Designing a minibinder against PaaI

The starting design is a 63-residue minibinder that lays two helices across strands and neighbouring loops of its target, the phenylacetic acid degradation protein PaaI from Schleiferiaceae. All structures and outcomes here are computed predictions, not laboratory measurements.

Target sequence: MRPEPLAIVQHMMRQDAFSQWLGISVDEVRPGYCRLTMIVRREMTNGFGIAHGGIAYSFADSALAFAANAAGYVAKTVHLSCEYIRPANANDLLQAEAVEKERTHRFSYMEIIITRNTEKVAVLHGMAYLSDKVWSIPPTSSEAQ

Starting binder: SDMTEAELEAEKLRAVREIIRAADRLEASEEGSEEYDAIIAELQPVARYYVQVSADLEKIAAQ

Predicted structure:
């Protein structure tokens, strides 16, 4: 009846050119949890090879969205705040881990920690509004009709 | 000074109620409408406040 968490996230990724541009790889997803990886590319950095802060923020936004939607109801981010701890450098392999801290029928509160080699790069806290709409994953090819 | 742990817990509960009420109104509105956008604008500061209070409570627990 409800799609599997990974199926929801894969569908979201197919519709999300920005997450694709970040080069996100989905390592694990389940209701209220998501672990992602990405590599910081040179075009994401300033002249010193340091990633723009928006890269970590955007990476965490995808992690929040995937974790919140993985429970099977359509969810939308309404707040995300970021504390930058350490810079990310070109060629760094970043991990984002989103963990749901609290859930009601109407919202999910999450903590997202971005790391490089176990060191914290950023800590984020966010909230997603939870709708009554249940995910339904359509067939992948409409041209066959 | 700042709020006590008991005051923070009360504020957290109040924020949760406000968020749930706003979210119910959001569900009853049409996505993309002016009404929907206005409710989002109301919800965002309450969500931020909830996150701040939750973080403050976590700091107290870590002491």
């Amino acid at each position: 009846m409800r799609p599997e968490p990974l199926a929801i996230v894969q569908h979201m990724m197919r519709q999300d050119a920005f997450s694709q541009w970040l080069g996100i790889s989905v390592d694990e997803v389940r209701p209220g949890y998501c672990r992602l990886t990405m590599i910081v590319r040179r075009e994401m950095t300033n002249g010193f090879g340091i990633a723009h802060g928006g890269i970590a923020y955007s990476f965490a936004d995808s992690a929040l969205a995937f974790a919140a939607n993985a429970a099977g109801y359509v969810a939308k981010t309404v707040h995300l705040s970021c504390e930058y701890i350490r810079p990310a450098n070109a060629n760094d392999l970043l991990q984002a881990e989103a963990v749901e801290k609290e859930r009601t029928h109407r919202f999910s509160y999450m903590e997202i920690i971005i790391t490089r080699n176990t060191e914290k790069v950023a800590v984020l806290h966010g909230m997603a509004y939870l709708s009554d709409k249940v995910w339904s994953i359509p067939p992948t090819s409409s041209e066959a009709q | 000074s700042d709020m006590t742990e008991a005051e923070l817990e009360a504020e957290k509960l109040r924020a949760v109620r406000e968020i749930i009420r706003a979210a119910d109104r959001l569900e009853a509105s049409e996505e993309g409408s002016e009404e929907y956008d206005a409710i989002i604008a109301e919800l965002q500061p309450v969500a931020r406040y909830y996150v701040q209070v939750s973080a403050d409570l976590e700091k107290i627990a870590a002491q």

The binder's first helix runs from the target's Glu102 across Phe107 to Arg106 and Tyr129. Its second helix covers the target's Val78, His79, Tyr109 and Met127. Below, residues numbered up to 63 are the binder's, and higher numbers are the target's. Each variant is built on and compared with the running best, initially the starting design.

1. Would I regret ordering Glu27Gly/Lys59Ala? Glu27 forms a salt bridge with Arg106 and hydrogen-bonds to Tyr129 and the Asp132 backbone, while Lys59 has no lasting target contact. Prediction: probably, as modelled binding gets worse. The binder cannot be placed reliably, plausibly because glycine removes the polar side chain and loosens the helix.

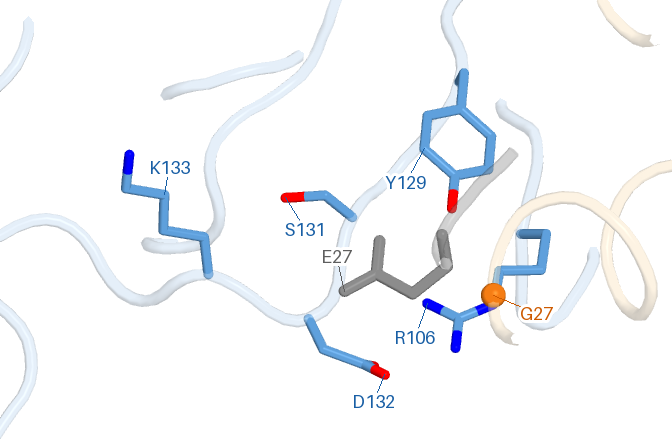
Glu27Gly near Arg106, Tyr129 and Asp132, with the old side chain gray, the new residue orange and target residues blue. Dashes in these pictures mark polar contacts in a single prediction; the description keeps to bonds found in a majority of the models.

2. How does Ile20Leu/Glu27Gln alter recognition of the target? Ile20 rests against Thr104 and His105, and Glu27 pairs with Arg106. Prediction: recognition worsens greatly. No dependable pose emerges. Glutamine lacks the charge for a salt bridge, but leucine's different shape could also matter.

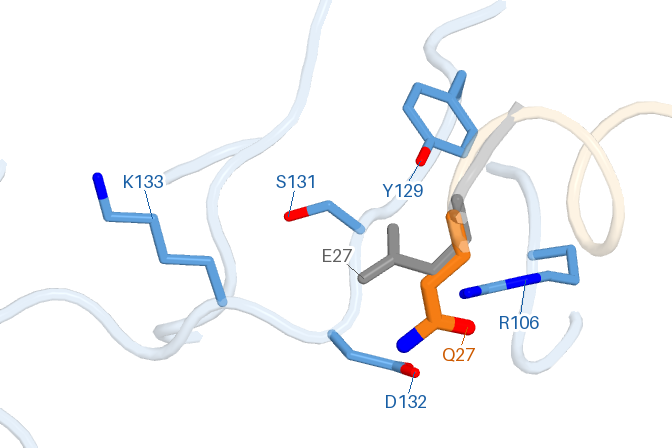
Glu27Gln, overlaid on the earlier pose, beside target Arg106 and Tyr129.

3. Would Val51Asn/Ser54Met give me a better binder? Val51 touches His79, Tyr109 and His125, and Ser54 also meets Tyr109. Prediction: no, a far worse one. Its placement is uncertain, perhaps because asparagine brings a polar amide into a spot where valine packed.

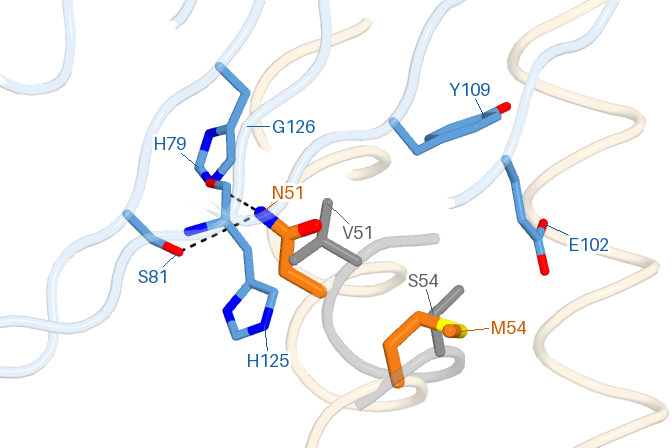
Val51Asn/Ser54Met near target His79, Tyr109 and His125.

4. Is Ser54Arg, which replaces that small contact with Tyr109, a mutation I'd regret? Prediction: no, computed binding improves. Arginine still lies against Tyr109 and reaches Glu102 to form a salt bridge, apparently outweighing the lost Glu58 hydrogen bond to Tyr109 and reduced Leu43 packing against Val78. This variant becomes the running best.

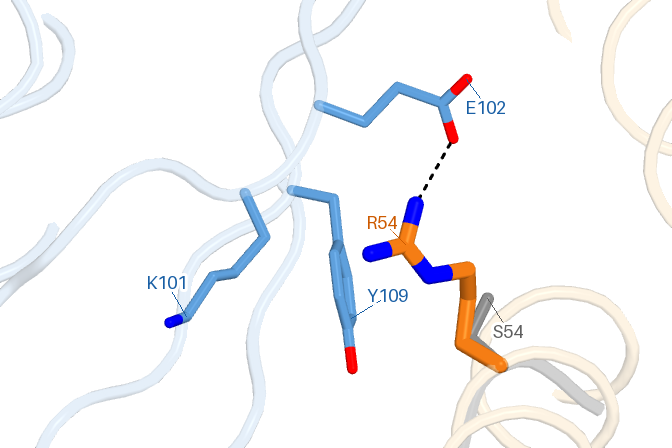
Ser54Arg with target Lys101, Glu102 and Tyr109.

5. What does Ile19Asn/Asp24Leu do to recognition? Ile19 sits against Phe107 and Met127, while Asp24 makes a salt bridge with Arg106. Prediction: recognition becomes much worse. No convincing arrangement is found. A greasy contact turns polar and a charged one turns greasy, so either mismatch could be responsible.

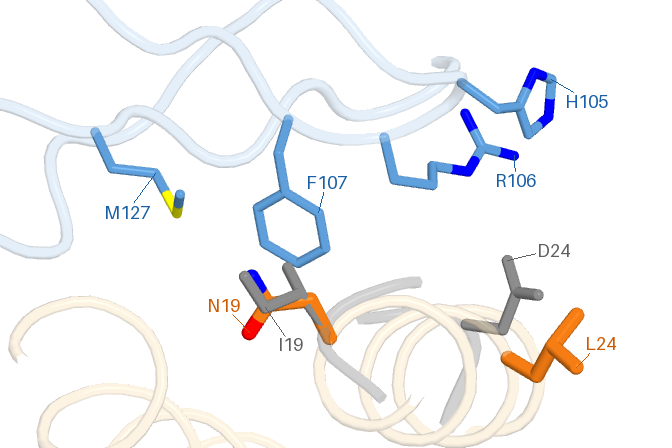
Ile19Asn/Asp24Leu near target Arg106, Phe107 and Met127.

6. Would ordering Leu43Phe/Ala47Gly improve on what I have? Leu43 only grazes Val78, and Ala47 rests on Met127. Prediction: no, this is a far worse binder. Phe43 meets Val78 and Met127, but Gly47 hardly reaches Met127. The added ring may not compensate for the missing methyl group and glycine's poor helix propensity.

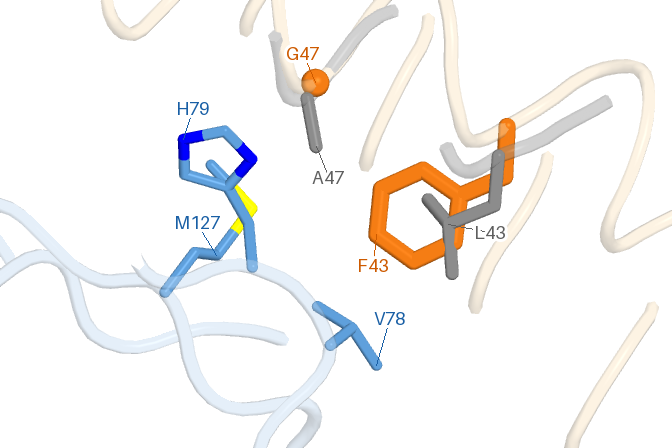
Leu43Phe/Ala47Gly with target Val78, His79 and Met127.

7. Would I regret Tyr50Val/Arg54Asn? Tyr50 hydrogen-bonds to Glu102 and lies against Phe107, Tyr109 and Met127, while Arg54 engages Glu102 and Tyr109. Prediction: very likely, since expected binding drops sharply. The binder has no reliable pose, possibly because both shorter side chains fall short of Glu102.

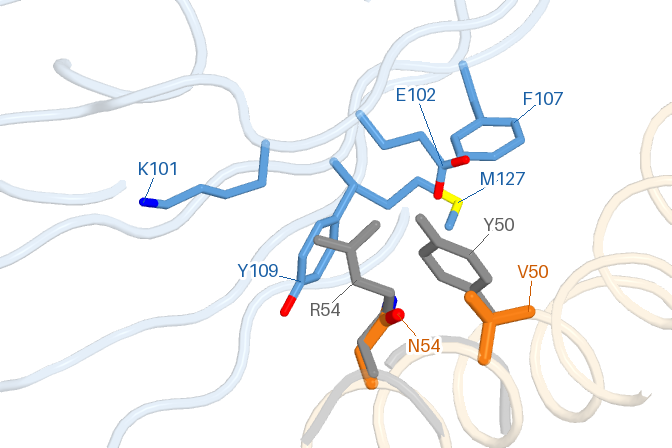
Tyr50Val/Arg54Asn, overlaid on the earlier pose, near target Glu102, Phe107 and Tyr109.

8. How does recognition respond to Ala23Tyr/Val51Ile? Ala23 nestles against Arg106 and Tyr129, and Val51 against His79 and Tyr109. Prediction: it worsens greatly. The complex is too uncertain to read contacts from. Tyrosine may be too bulky at position 23, although its effect cannot be separated from that of Ile51.

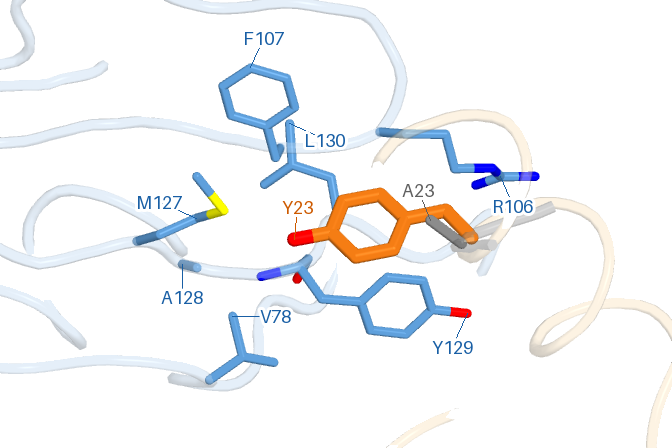
Ala23Tyr, overlaid on the earlier pose, among target Arg106, Phe107 and Tyr129.

9. Would Ile20Asn/Ala47Ile give me a better binder? Ile20 currently touches Thr104 and Arg106, and Ala47 touches Met127. Prediction: yes, a far better one. Asn20 hydrogen-bonds to Thr104 and contacts His105, while Ile47 spans His79 and Met127. Asp24 gains contact with His105, though Ile19, Arg48 and Val51 lose some packing. A polar partner for the loop and fuller packing over the strands may both help. Both mutations pass into the running best.

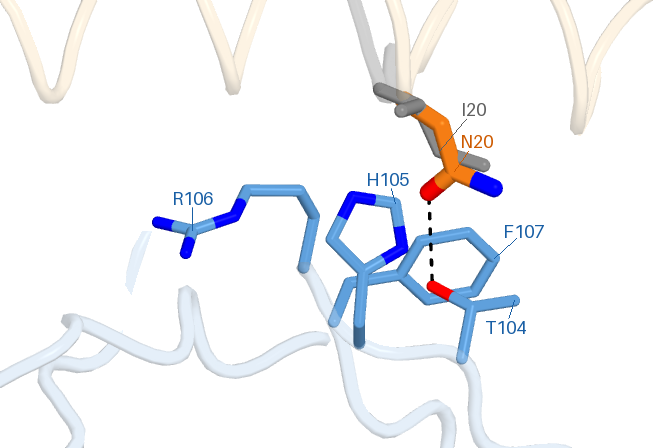
Ile20Asn beside target Thr104, His105 and Arg106.

10. Is Val16Asp/Arg54Leu an order I'd regret? Val16 leans on Phe107, and Arg54 pairs with Glu102 while touching Tyr109. Prediction: probably, because modelled binding is much weaker. No trustworthy pose results. Aspartate would put a charge against an aromatic ring and leucine cannot keep the salt bridge, so either could explain it.

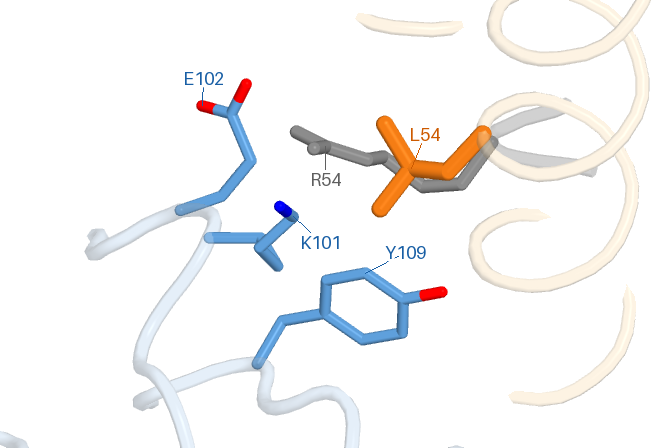
Arg54Leu with target Lys101, Glu102 and Tyr109.

11. How does Glu27Gly/Val51Ala change recognition? Glu27 contacts Arg106, Tyr129, Ser131 and Asp132, while Val51 meets His79. Prediction: recognition worsens. Gly27 merely brushes Tyr129, and Ala51 touches Tyr109 instead of His79. Losing glutamate's hydrogen bonds is a likely cause, consistent with the first variant.

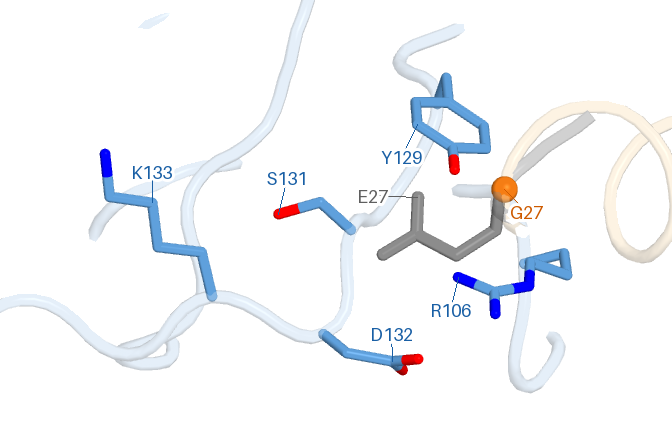
Glu27Gly near target Arg106, Tyr129, Ser131 and Asp132.

12. Would ordering Asn20Trp get me a better binder? Asn20 hydrogen-bonds to Thr104 and sits against His105. Prediction: no, a far worse one. The binder finds no clear placement. This mutation acts alone, which suggests that the loop cannot accommodate a large ring in place of a small amide.

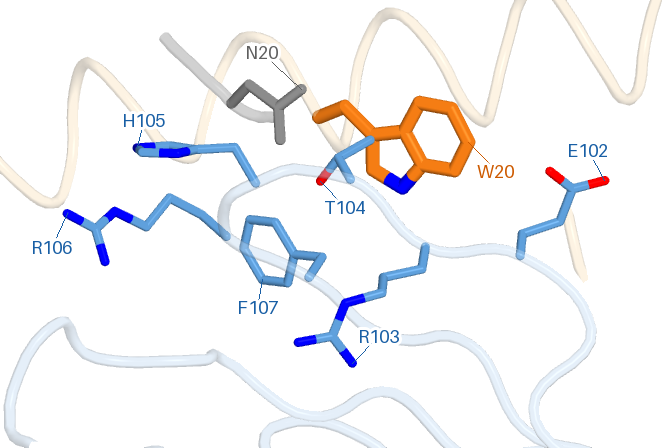
Asn20Trp beside target Thr104, His105 and Arg106.

13. Would I regret Glu27Trp/Tyr50Glu? Glu27 hydrogen-bonds to Tyr129 and the Asp132 backbone, while Tyr50 bonds to Glu102 and covers Phe107, Tyr109 and Met127. Prediction: probably, as computed binding falls steeply. Trp27 lies against Tyr129, Ser131 and Asp132 without hydrogen bonds, and Glu50 touches and bonds to Tyr109 alone. Val16 trades Phe107 for Thr104. New bonds from Asn20 to the loop backbone apparently cannot offset these losses.

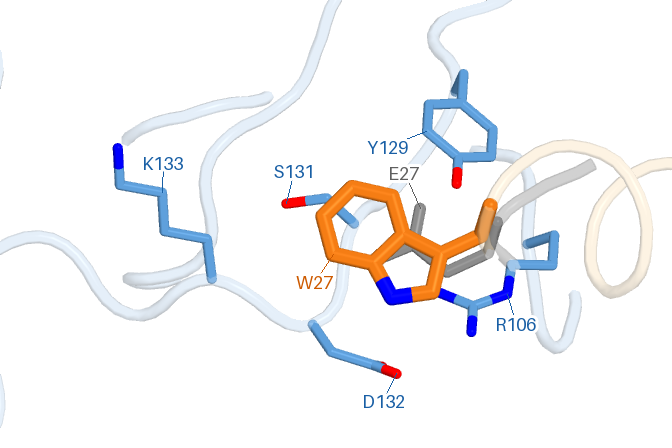
Glu27Trp near target Tyr129, Ser131 and Asp132.

14. What happens to recognition with Asn20Phe/Arg54Asn? Asn20 holds Thr104 by a hydrogen bond, and Arg54 holds Glu102 by a salt bridge. Prediction: it becomes far worse. The pose is unresolved. Both interactions are presumably lost, and the ring at position 20 may crowd the loop.

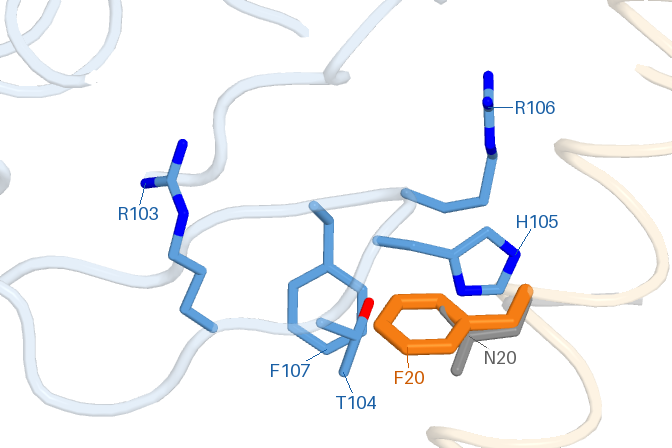
Asn20Phe, overlaid on the earlier pose, beside target Thr104 and His105.

15. Would Lys12Arg/Ala23Leu outdo the running best? Lys12 forms a salt bridge with Glu102, and Ala23 touches Arg106 and Tyr129. Prediction: yes, it is a better binder. Arg12 keeps the salt bridge, Leu23 adds Phe107 to alanine's contacts, and Ile19 regains Met127. Fuller hydrophobic packing is a plausible reason, though arginine may contribute. Both mutations are carried forward.

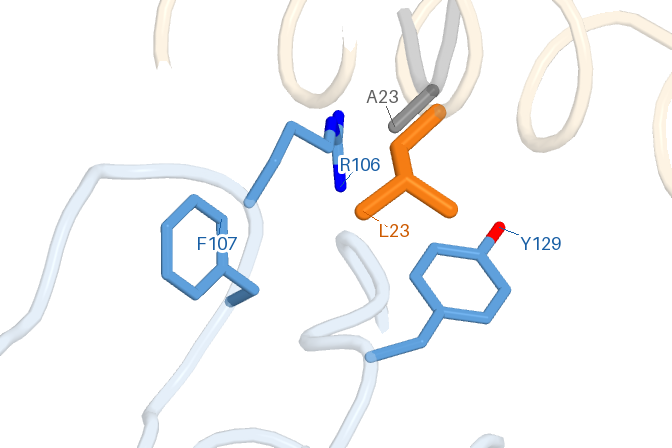
Ala23Leu among target Arg106, Phe107 and Tyr129.

16. Is Tyr50Ala something I'd regret ordering? Tyr50 hydrogen-bonds to Glu102 and rests against Phe107, Tyr109 and Met127. Prediction: very likely, since expected binding gets far worse. Alanine makes no sustained contact with the target. With nothing else mutated, the loss points to tyrosine's ring, its hydroxyl or both.

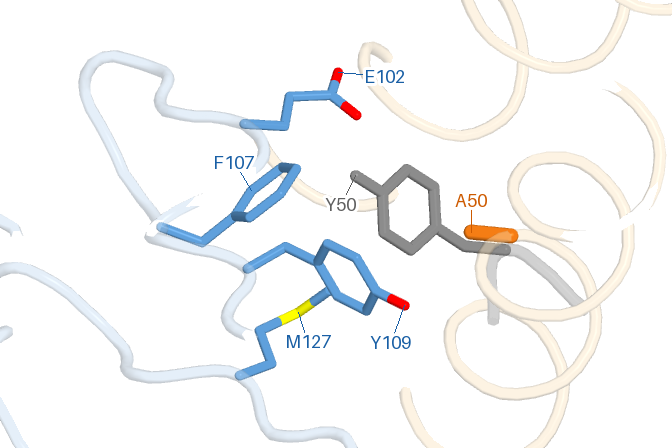
Tyr50Ala with target Glu102, Phe107, Tyr109 and Met127.

The best design overall is variant 15, which carries Lys12Arg/Ile20Asn/Ala23Leu/Ala47Ile/Ser54Arg. It is predicted to bind far better than the start, and its interface is modelled with confidence.

Final binder: SDMTEAELEAERLRAVREINRALDRLEASEEGSEEYDAIIAELQPVIRYYVQVRADLEKIAAQ

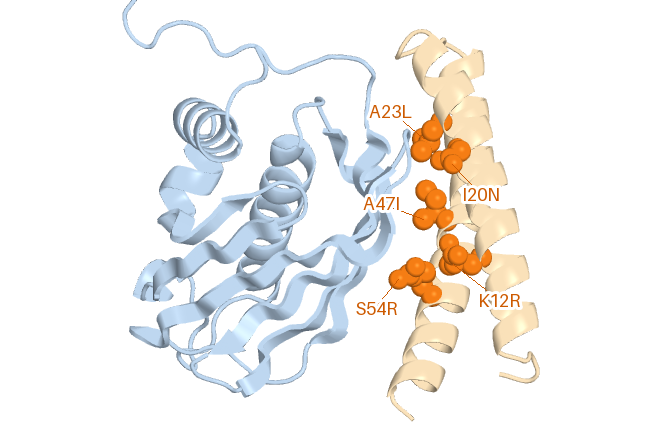
The final complex, with the target pale blue, the binder pale orange and side chains that differ from the start as orange spheres.

Against this target, the predictions favour a hydrophobic centre with polar partners around it. The binder's Tyr50 covers the target's Phe107, Tyr109 and Met127 while bonding to Glu102. Aliphatic side chains at binder positions 16, 19, 23, 47 and 51 extend that packing from His79 to Tyr129. Around the edge, the predictions favour long positive side chains at 12 and 54 facing Glu102, a small hydrogen-bonding amide at 20 facing Thr104, and acids at 24 and 27 facing Arg106.

The evidence is clearest for keeping Tyr50, placing arginine at 54 and avoiding tryptophan at 20, because single mutations test these. Paired mutations also suggest avoiding aromatic rings at 20, 23 and 27, glycine at 27 and 47, and polar or charged replacements at 16, 19 and 51.